The target is a bacterial transcriptional regulator of anaerobic benzoate catabolism, or possibly one domain of it. The site spans several helices and their connecting loops, and the binder is an antibody Fv.

Target sequence: MARVTALQHFGTVIRERREELRLTQEELAGQTGFDRTYISLIERGRRNLSLLNICKFAVALRTTPSALLKGVPYGADSD

Starting Fv: VH: QVQLVESGGGVVQPGRSLRLSCAASGFTFSRYDMHWVRQAPGKGLEWVAVMAYFGFIKDYVDSVKGRFTISRDNSKNTLYLQMNRLRAEDTAVYYCARNAHEVTDEMPKLSELGMDVWGQGTTVTVSS VL: DIQMTQSPSSLSASVGDRVTITCRASQGRDSPVGWYQQKPGKAPKRLIYANSKLESGVPSRFSGSGSGTEFTLTISSVQPEDFVTYYCLQVGVNRRTFGGGTKVEIK

Predicted complex (target, then binder):
């Protein structure tokens, strides 16, 4: 079974929530102040991010940082 | 009991400013997005602005962009609308409305959003 | 921006009639719609959310349907207190877009 990294899991949560809210990556960029490219990298699990940026995502996605981090693998993240 | 009470309406000349307030009680104000909606005399409802439950996410109907500023003070359970450069067409009853979604560790569907609690409104009249 | 075209703008009915009000969205994003009732001099009241879900305390004669770009509110048997104005509302994460309203008048 292939491991899902913390960043891959988080990126999937962000993408799924954004799509549920009917937001494009460009619209989410406008809400958060991030570049669309940064959002694309986060959603694909290719960019680490700060706690403060997680909070900005939570506000724009109308949820909490704890909800966005639910189920994040922490003991399997080796690389 | 969940309640929203608007205040700050009045009669003003064109070009002047007013600041509306909406006092919230009976719910955790800091977990809800809040809206302003207006209704000109004899006309339909028009959404004016939203402010997210936290942070600085705001949006406005095009006709008020650059003139109106929505803000909130979560420590006072109060939503505000600063209205600058008022025009005759801004004459309306202004309602404060609560978004139907409480922000929690649950992620509700878009379909659960809306405006479930409304104040009684405050009247703004802009006339020469 | 999405525009919501609500029709008719007014209609006349007798007590007991079936009344249908329609809203059409300008874009087919399948955004959810709510329905609101407003009595003269009062704040609006939500009747329907999520296209078809009845708000608590709202009589079962009210129902909503639709998806995509076309949505309806139906009153199966109009009562005296129902001769007021109705609005549809398209719901996005930030924006809310009202239809123009429908005044239901007694014949």
């Amino acid at each position: 079974m292939a491991r899902v990294t913390a960043l891959q899991h988080f990126g999937t949560v962000i993408r799924e929530r954004r799509e549920e809210l009917r937001l494009t990556q460009e619209e989410l960029a406008g809400q958060t102040g991030f570049d669309r490219t940064y959002i694309s990298l986060i959603e694909r699990g290719r960019r680490n991010l700060s706690l403060l940026n997680i909070c900005k995502f939570a506000v724009a996605l109308r949820t909490t940082p704890s909800a966005l981090l639910k189920g994040v693998p922490y003991g399997a993240d080796s690389d | 009991q969940v309640q929203l009470v608007e205040s700050g309406g009045g009669v003003v000349q064109p070009g002047r400013s007013l600041r509306l307030s909406c006092a919230a009680s009976g719910f955790t104000f800091s977990r809800y997005d809040m809206h302003w909606v207006r209704q000109a005399p004899g006309k339909g409802l028009e959404w004016v602005a939203v402010m997210a439950y936290f942070g600085f996410i705001k949006d406005y109907v095009d006709s008020v962009k650059g003139r109106f500023t929505i803000s909130r003070d979560n420590s006072k359970n109060t939503l505000y609308l600063q209205m600058n450069r008022l025009r005759a067409e801004d004459t309306a009853v202004y309602y404060c409305a609560r978004n139907a979604h409480e922000v929690t560790d649950e992620m509700p569907k878009l379909s659960e959003l809306g405006m479930d609690v409304w104040g009684q409104g405050t009247t703004v009249t802009v006339s020469s | 921006d999405i525009q919501m075209t609500q029709s008719p703008s007014s209609l006349s009915a007798s007590v007991g009639d079936r009344v249908t009000i329609t809203c059409r969205a300008s874009q087919g994003r399948d955004s959810p719609v709510g329905w609101y009732q407003q009595k003269p001099g009062k704040a609006p009241k939500r009747l329907i959310y999520a296209n078809s879900k009845l708000e608590s305390g709202v009589p079962s004669r009210f129902s909503g349907s639709g998806s995509g770009t076309e949505f309806t509110l139906t009153i199966s048997s109009v009562q005296p207190e129902d001769f007021v104005t109705y609005y549809c509302l398209q719901v996005g994460v930030n924006r809310r877009t009202f239809g123009g309203g429908t005044k239901v008048e007694i014949k």

All structures and binding outcomes here come from computed models of the complex, not from measurement. Binder residues carry H: or L: for the heavy or light chain, and target residues have no prefix. Numbering runs sequentially along each chain and follows no antibody scheme.

In the starting model, CDR-H2 lies against Val59, CDR-H3 reaches from the loop at Arg62 and Thr63 across to Arg17 and Leu21, and CDR-L1 meets Arg22 and Glu27. CDR-H1 and CDR-L3 also reach Arg62. Each mutant is made from, and compared with, the template, meaning the best design so far.

Following H:Tyr53 to Trp and L:Asp30 to Ser, predicted affinity decreases relative to the starting template. H:Tyr53 rests on Val59 and hydrogen-bonds to the Thr63 backbone, while the backbone of L:Asp30 bonds to Arg22. The mutant cannot be placed reliably on the target, so its contacts are unknown and neither substitution can be singled out.

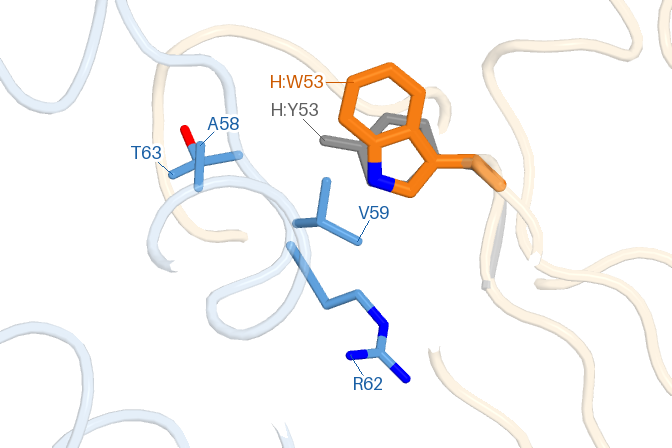
H:Tyr53 to Trp, laid onto the template's pose, with the old side chain gray, the new one orange, and target residues Ala58, Val59, Arg62 and Thr63 blue. The close-ups each come from a single predicted structure, whose polar contacts are dashed; the text follows the consensus of the predictions, so the two can differ.

With H:Val103 to Ile and H:Met107 to Phe, modelled affinity rises. Isoleucine keeps valine's contacts with Arg62 and Thr63. Phenylalanine keeps methionine's contacts with Arg17, Thr63, Ala67 and Leu68 and also reaches Val13. The larger side chains plausibly fill the surface better, outweighing the loss of backbone hydrogen bonds from H:Pro108 to Arg17 and from L:Arg29 to Arg22. Both substitutions enter the template.

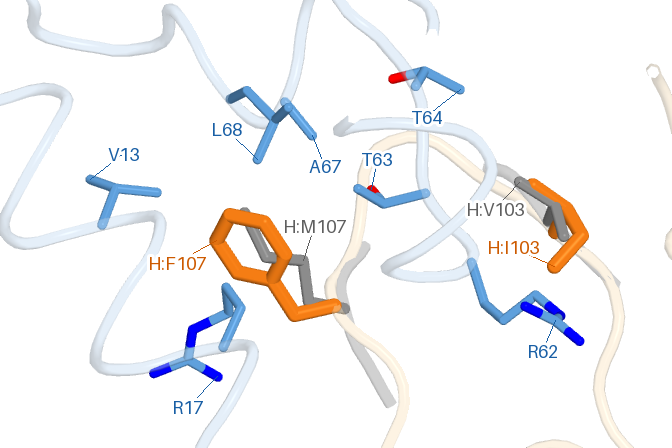
H:Val103 to Ile and H:Met107 to Phe, with Val13, Arg17, Arg62, Thr63, Ala67 and Leu68.

H:Ile103 to Arg is a probable impairment, and the predicted loss is large. Isoleucine lies against Arg62 and Thr63, whereas the arginine mutant finds no dependable binding position. A long, positive side chain beside Arg62 would be expected to bring both crowding and repulsion.

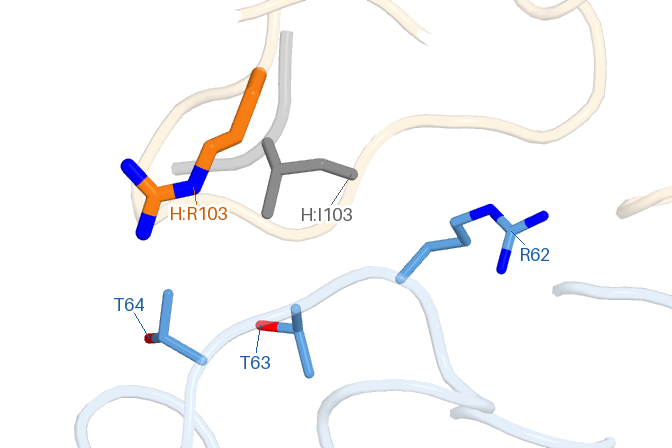
H:Ile103 to Arg beside Arg62, Thr63 and Thr64.

According to the structural model, H:Ile103 to Thr decreases binding. Threonine still touches Thr63 but no longer Arg62, and H:Tyr53 and H:Pro108 also lose their packing against that arginine. H:Pro108 regains its bond to Arg17, but a smaller, more polar side chain seems to support the cluster around Arg62 less well.

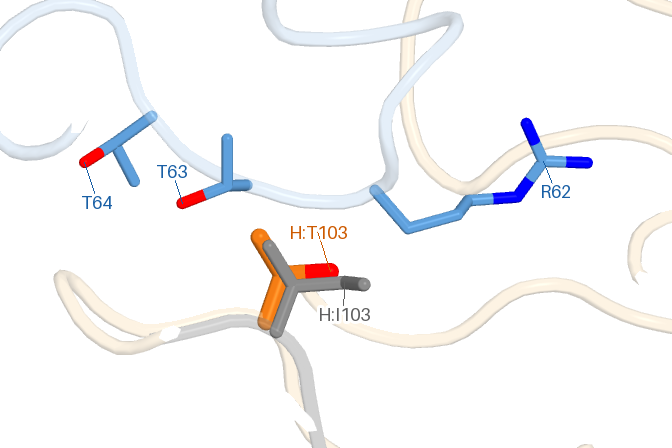
H:Ile103 to Thr beside Arg62, Thr63 and Thr64.

Predicted affinity after H:Ser111 to Gly increases over that of the template. Neither residue makes lasting contact with the target, although H:Phe56, in another loop, now meets Thr32. Glycine may let CDR-H3 adopt a more favorable backbone shape, but the contacts do not establish a cause. The substitution is carried forward.

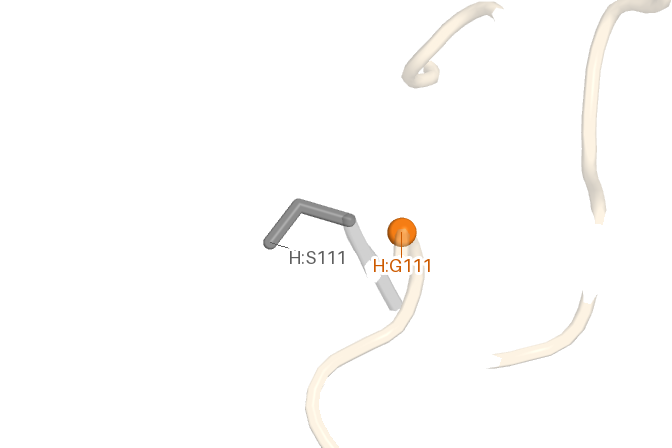
H:Ser111 to Gly, with no target residue near enough to be drawn.

With H:Ile103 to Val, a return to the starting residue, computed affinity falls. In this template valine reaches Thr63 but not Arg62, while H:Pro108 comes away from Arg62 and H:Phe56 from Thr32. This isolates a benefit of isoleucine. Since valine and threonine both fall short, its extra carbon probably matters as well as its nonpolar character.

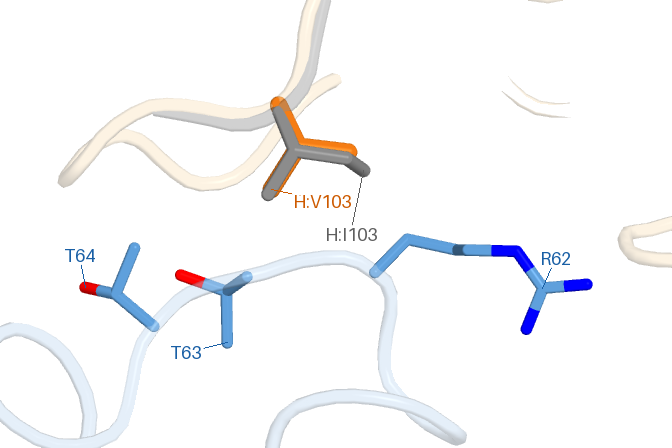
H:Ile103 to Val beside Arg62, Thr63 and Thr64.

H:Thr104 to Arg is a probable wash in the model. Both residues only graze Thr63 and Thr64, and the contact of H:Phe56 with Thr32 disappears without evident cost. This position seems peripheral enough to accommodate arginine, unlike its neighbor H:Ile103. The template keeps threonine.

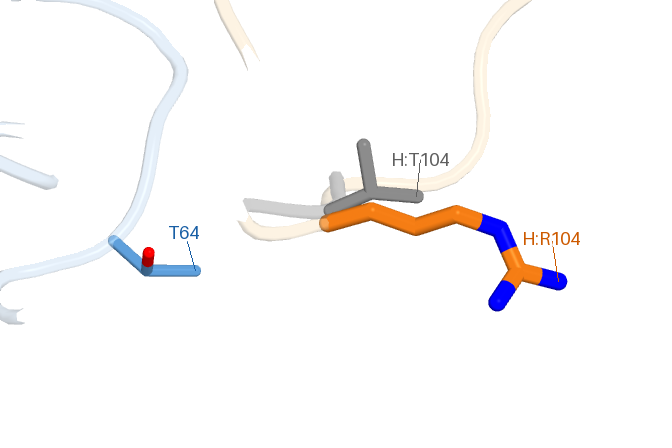
H:Thr104 to Arg near Thr64.

The model indicates that H:Ala52 to Ser with H:Tyr53 to Trp decreases binding. H:Ala52 is marginal to the interface, as is its replacement. Tryptophan still rests on Val59, but the hydrogen bond to the Thr63 backbone is gone. Loss of the tyrosine hydroxyl is a reasonable explanation, though tryptophan is not tested alone.

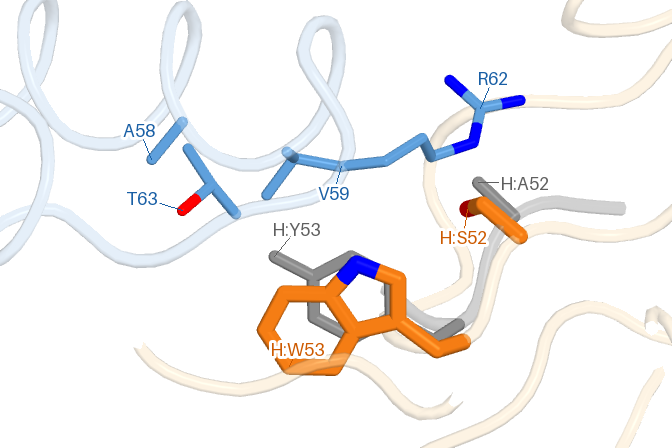
H:Ala52 to Ser and H:Tyr53 to Trp, with Ala58, Val59, Arg62 and Thr63.

Following H:Tyr53 to Ile and H:Leu113 to His, expected affinity decreases against the template. Isoleucine retains neither the Val59 packing nor the Thr63 bond. H:Phe56 shifts from Thr32 to Val59, and H:Pro108 loses Arg62. The histidine merely trades a glancing contact with Leu21 for one with Arg62, so removal of the tyrosine is the likelier cause, though an unproven one.

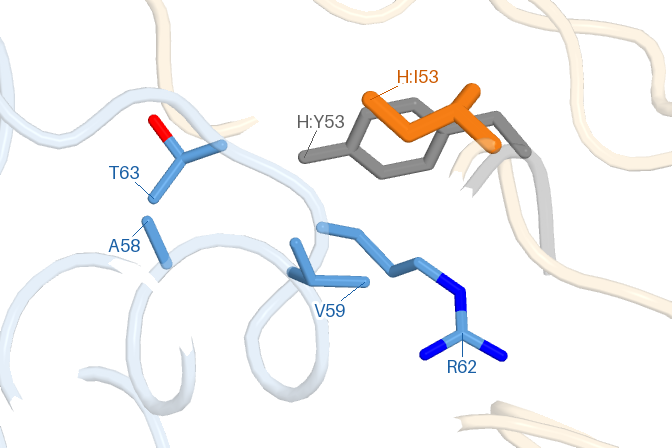
H:Tyr53 to Ile, with Ala58, Val59, Arg62 and Thr63.

With H:Asp33 to Gly, predicted affinity falls sharply. The aspartate sits against Arg62 and forms a salt bridge with it, and without that side chain the model yields no trustworthy complex. An arginine surrounded by binder residues probably needs a countercharge to make up for the water it loses.

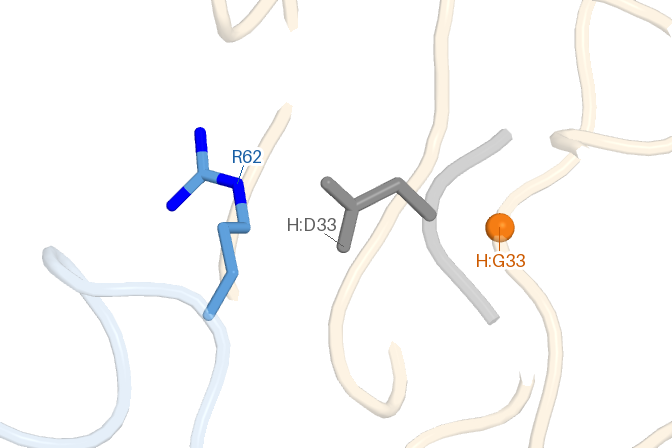
H:Asp33 to Gly opposite Arg62.

H:Asp33 to His with L:Arg29 to Leu is a probable impairment, computed to be severe. The mutant's position on the target is uncertain. Histidine lacks the negative charge that pairs with Arg62, and leucine cannot reproduce the salt bridge from L:Arg29 to Glu27 or its side-chain bond to the Arg22 backbone. Either loss could contribute.

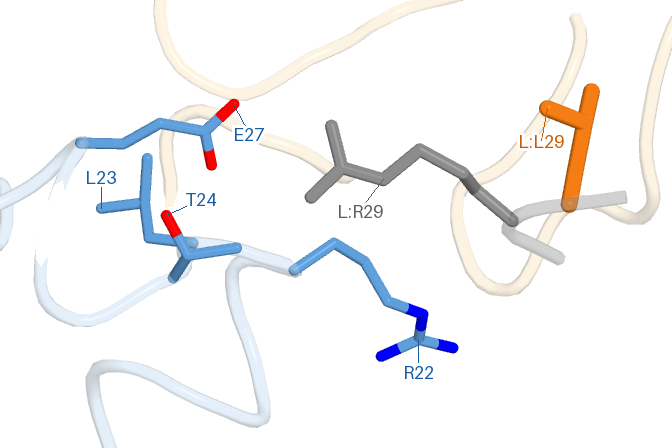
L:Arg29 to Leu, laid onto the template's pose, with Arg22, Leu23, Thr24 and Glu27.

In the structural model, H:Phe54 to Asn with H:Thr104 to Ser decreases binding. Asparagine still contacts Val59, and H:Ser104 gains a backbone hydrogen bond to Thr63. However, H:Tyr53 loses its own bond to Thr63, and H:Phe56 leaves Thr32. A polar amide may cover Val59 less well than an aromatic ring, but the effects of the substitutions cannot be separated.

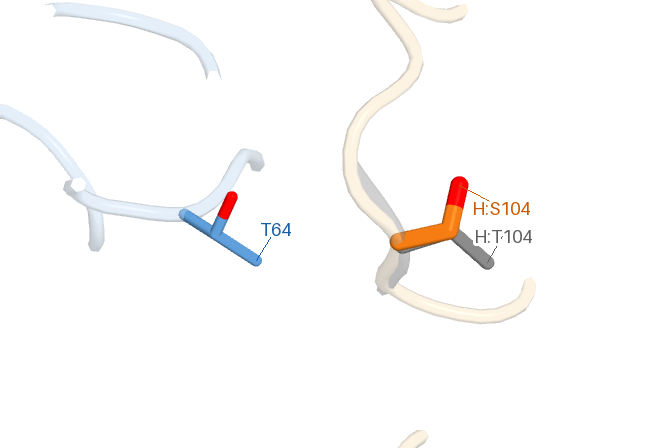
H:Thr104 to Ser near Thr64.

Modelled affinity after L:Val93 to Thr decreases from the template's level. Valine nestles among Leu21, Leu23 and Arg62. Threonine keeps Leu23 and Arg62 but exchanges the Leu21 packing for a hydrogen bond to that residue's backbone, and H:Phe56 again loses Thr32. The side chains are nearly the same shape, which suggests that this spot prefers a methyl group even to a hydroxyl that finds a partner.

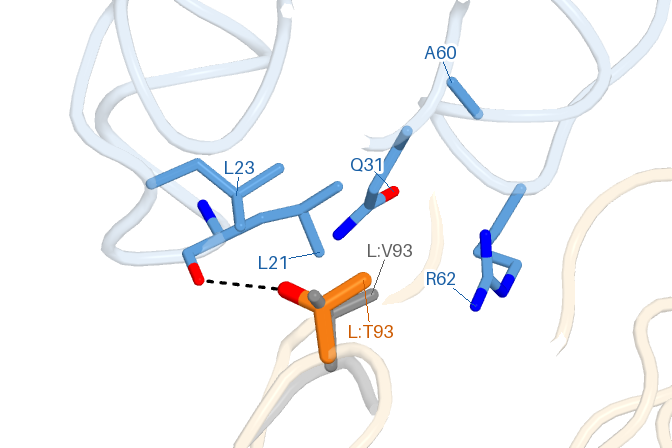
L:Val93 to Thr among Leu21, Leu23, Gln31, Ala60 and Arg62.

With H:Thr104 to Ser and H:Leu110 to Arg, computed affinity falls. The serine again bonds to Thr63 through its backbone. Arginine keeps leucine's contacts with Leu21 and Arg22 but brings a positive charge close to the latter. Elsewhere, L:Arg29 loses its salt bridge to Glu27 and L:Val93 its contact with Arg62. Repulsion is a plausible cause, although the serine has now appeared in two losing pairs and cannot be cleared.

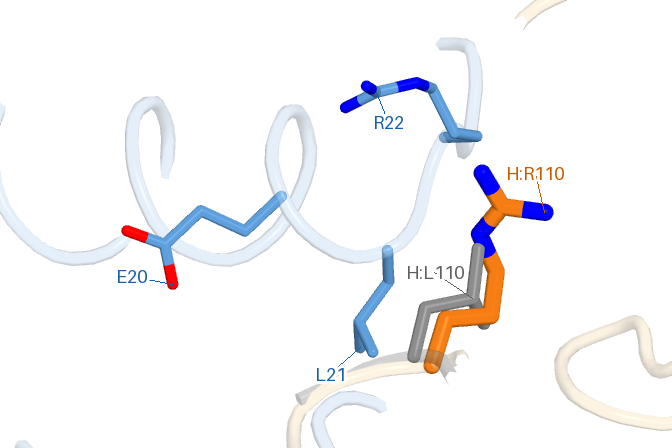
H:Leu110 to Arg beside Glu20, Leu21 and Arg22.

L:Ser31 to Leu is a probable improvement in predicted binding. Serine hardly reaches Arg22, whereas leucine packs against it, presumably using the nonpolar surface that an arginine offers along its stem. The contact of H:Phe56 with Thr32 is lost here too, so it is a poor guide to outcome. Leucine joins the template.

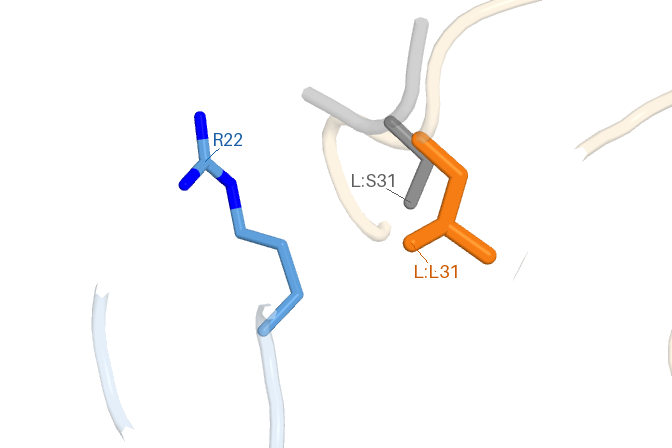
L:Ser31 to Leu beside Arg22.

According to the model, H:Asp105 to Asn with L:Arg96 to Gln increases binding. Asparagine preserves the hydrogen bonds to Thr64 and Ser66 and the packing against Thr64, so these need no negative charge. Neither L:Arg96 nor its replacement steadily touches the target, but L:Val93 gains a backbone hydrogen bond to Arg62. Removing a positive charge from CDR-L3 may make the loop more hospitable to that arginine, though the credit belongs to the pair. Both are carried forward.

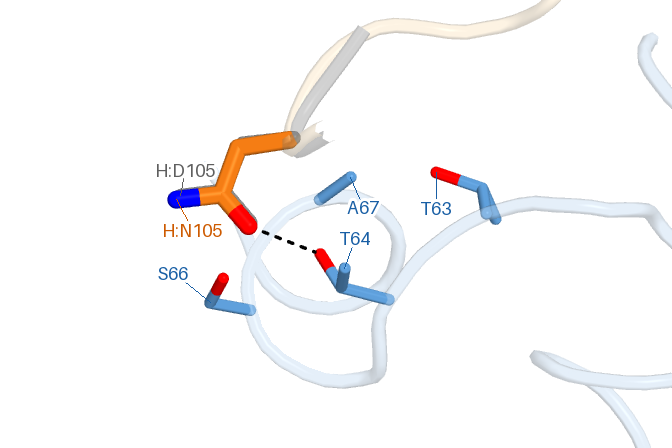
H:Asp105 to Asn, with Thr63, Thr64, Ser66 and Ala67.

Following H:Asp33 to Gly in this newer template, predicted affinity decreases. Glycine offers Arg62 neither packing nor a salt bridge. H:Pro108 gains contact with Arg17, but packing is lost between H:Tyr53 and Arg62, L:Asp30 and Arg22, and L:Asn94 and Gln31. The penalty is milder than before, perhaps because the intervening substitutions help hold the complex together.

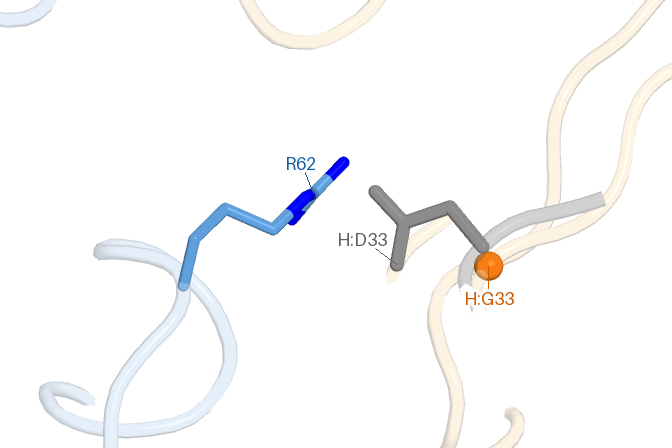
H:Asp33 to Gly, shown with Arg62.

With H:Phe107 to Ile, expected affinity falls. Isoleucine retains Arg17 and Ala67 but misses Val13, Thr63 and Leu68. Nearby, H:Asn105 stops packing against Thr64 and H:Glu106 loses a backbone bond to Thr63, although H:Pro108 recovers its bond to Arg17. The shorter, branched side chain apparently cannot span a patch that methionine largely covers and phenylalanine covers more fully.

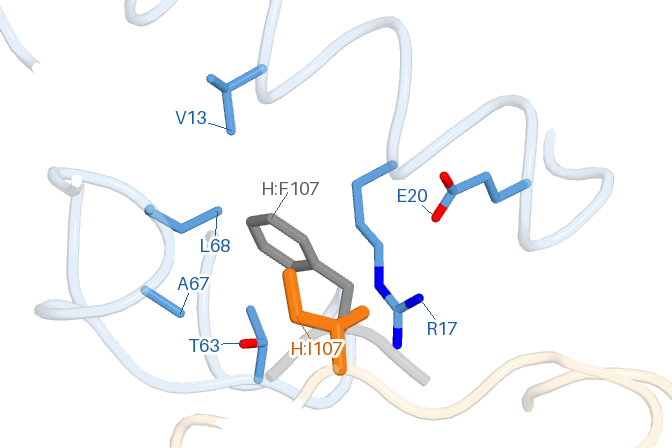
H:Phe107 to Ile among Val13, Arg17, Glu20, Thr63, Ala67 and Leu68.

The best design combines H:Val103 to Ile, H:Asp105 to Asn, H:Met107 to Phe, H:Ser111 to Gly, L:Ser31 to Leu and L:Arg96 to Gln. It is predicted to bind far better than the starting Fv, with moderate confidence in the modelled interface.

Final Fv: VH: QVQLVESGGGVVQPGRSLRLSCAASGFTFSRYDMHWVRQAPGKGLEWVAVMAYFGFIKDYVDSVKGRFTISRDNSKNTLYLQMNRLRAEDTAVYYCARNAHEITNEFPKLGELGMDVWGQGTTVTVSS VL: DIQMTQSPSSLSASVGDRVTITCRASQGRDLPVGWYQQKPGKAPKRLIYANSKLESGVPSRFSGSGSGTEFTLTISSVQPEDFVTYYCLQVGVNRQTFGGGTKVEIK

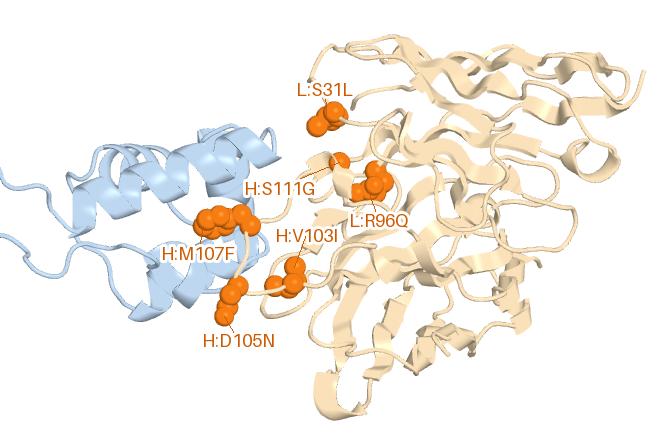
The whole final complex, with the target pale blue, the binder pale orange, and side chains that differ from the start as orange spheres.

The predictions favor a binder that gives Arg62 both a countercharge and close nonpolar packing. H:Asp33 supplies the charge, and H:Ile103, H:Pro108 and L:Val93 supply the packing. H:Tyr53 suits the adjoining surface, with a ring for Val59 and Arg62 and a hydroxyl for the Thr63 backbone. The patch formed by Val13, Arg17, Ala67 and Leu68 favors a large hydrophobic side chain such as H:Phe107, while Arg22 is well served by H:Leu110 and L:Leu31, with the acidic L:Asp30 alongside. Polar contacts complete the modelled interface: L:Arg29 with Glu27, L:Asn94 with Gln31 and Arg62, and H:Asn105 with Thr64 and Ser66. H:Gly111 is favored despite having no steady contact.

The predictions argue against removing the acid opposite Arg62, replacing H:Tyr53, shrinking H:Ile103 or H:Phe107, and placing positive side chains directly against Arg62 or, less certainly, Arg22. They also disfavor trading nonpolar packing for a new hydrogen bond where, as at L:Val93, a hydrophobic side chain already fits.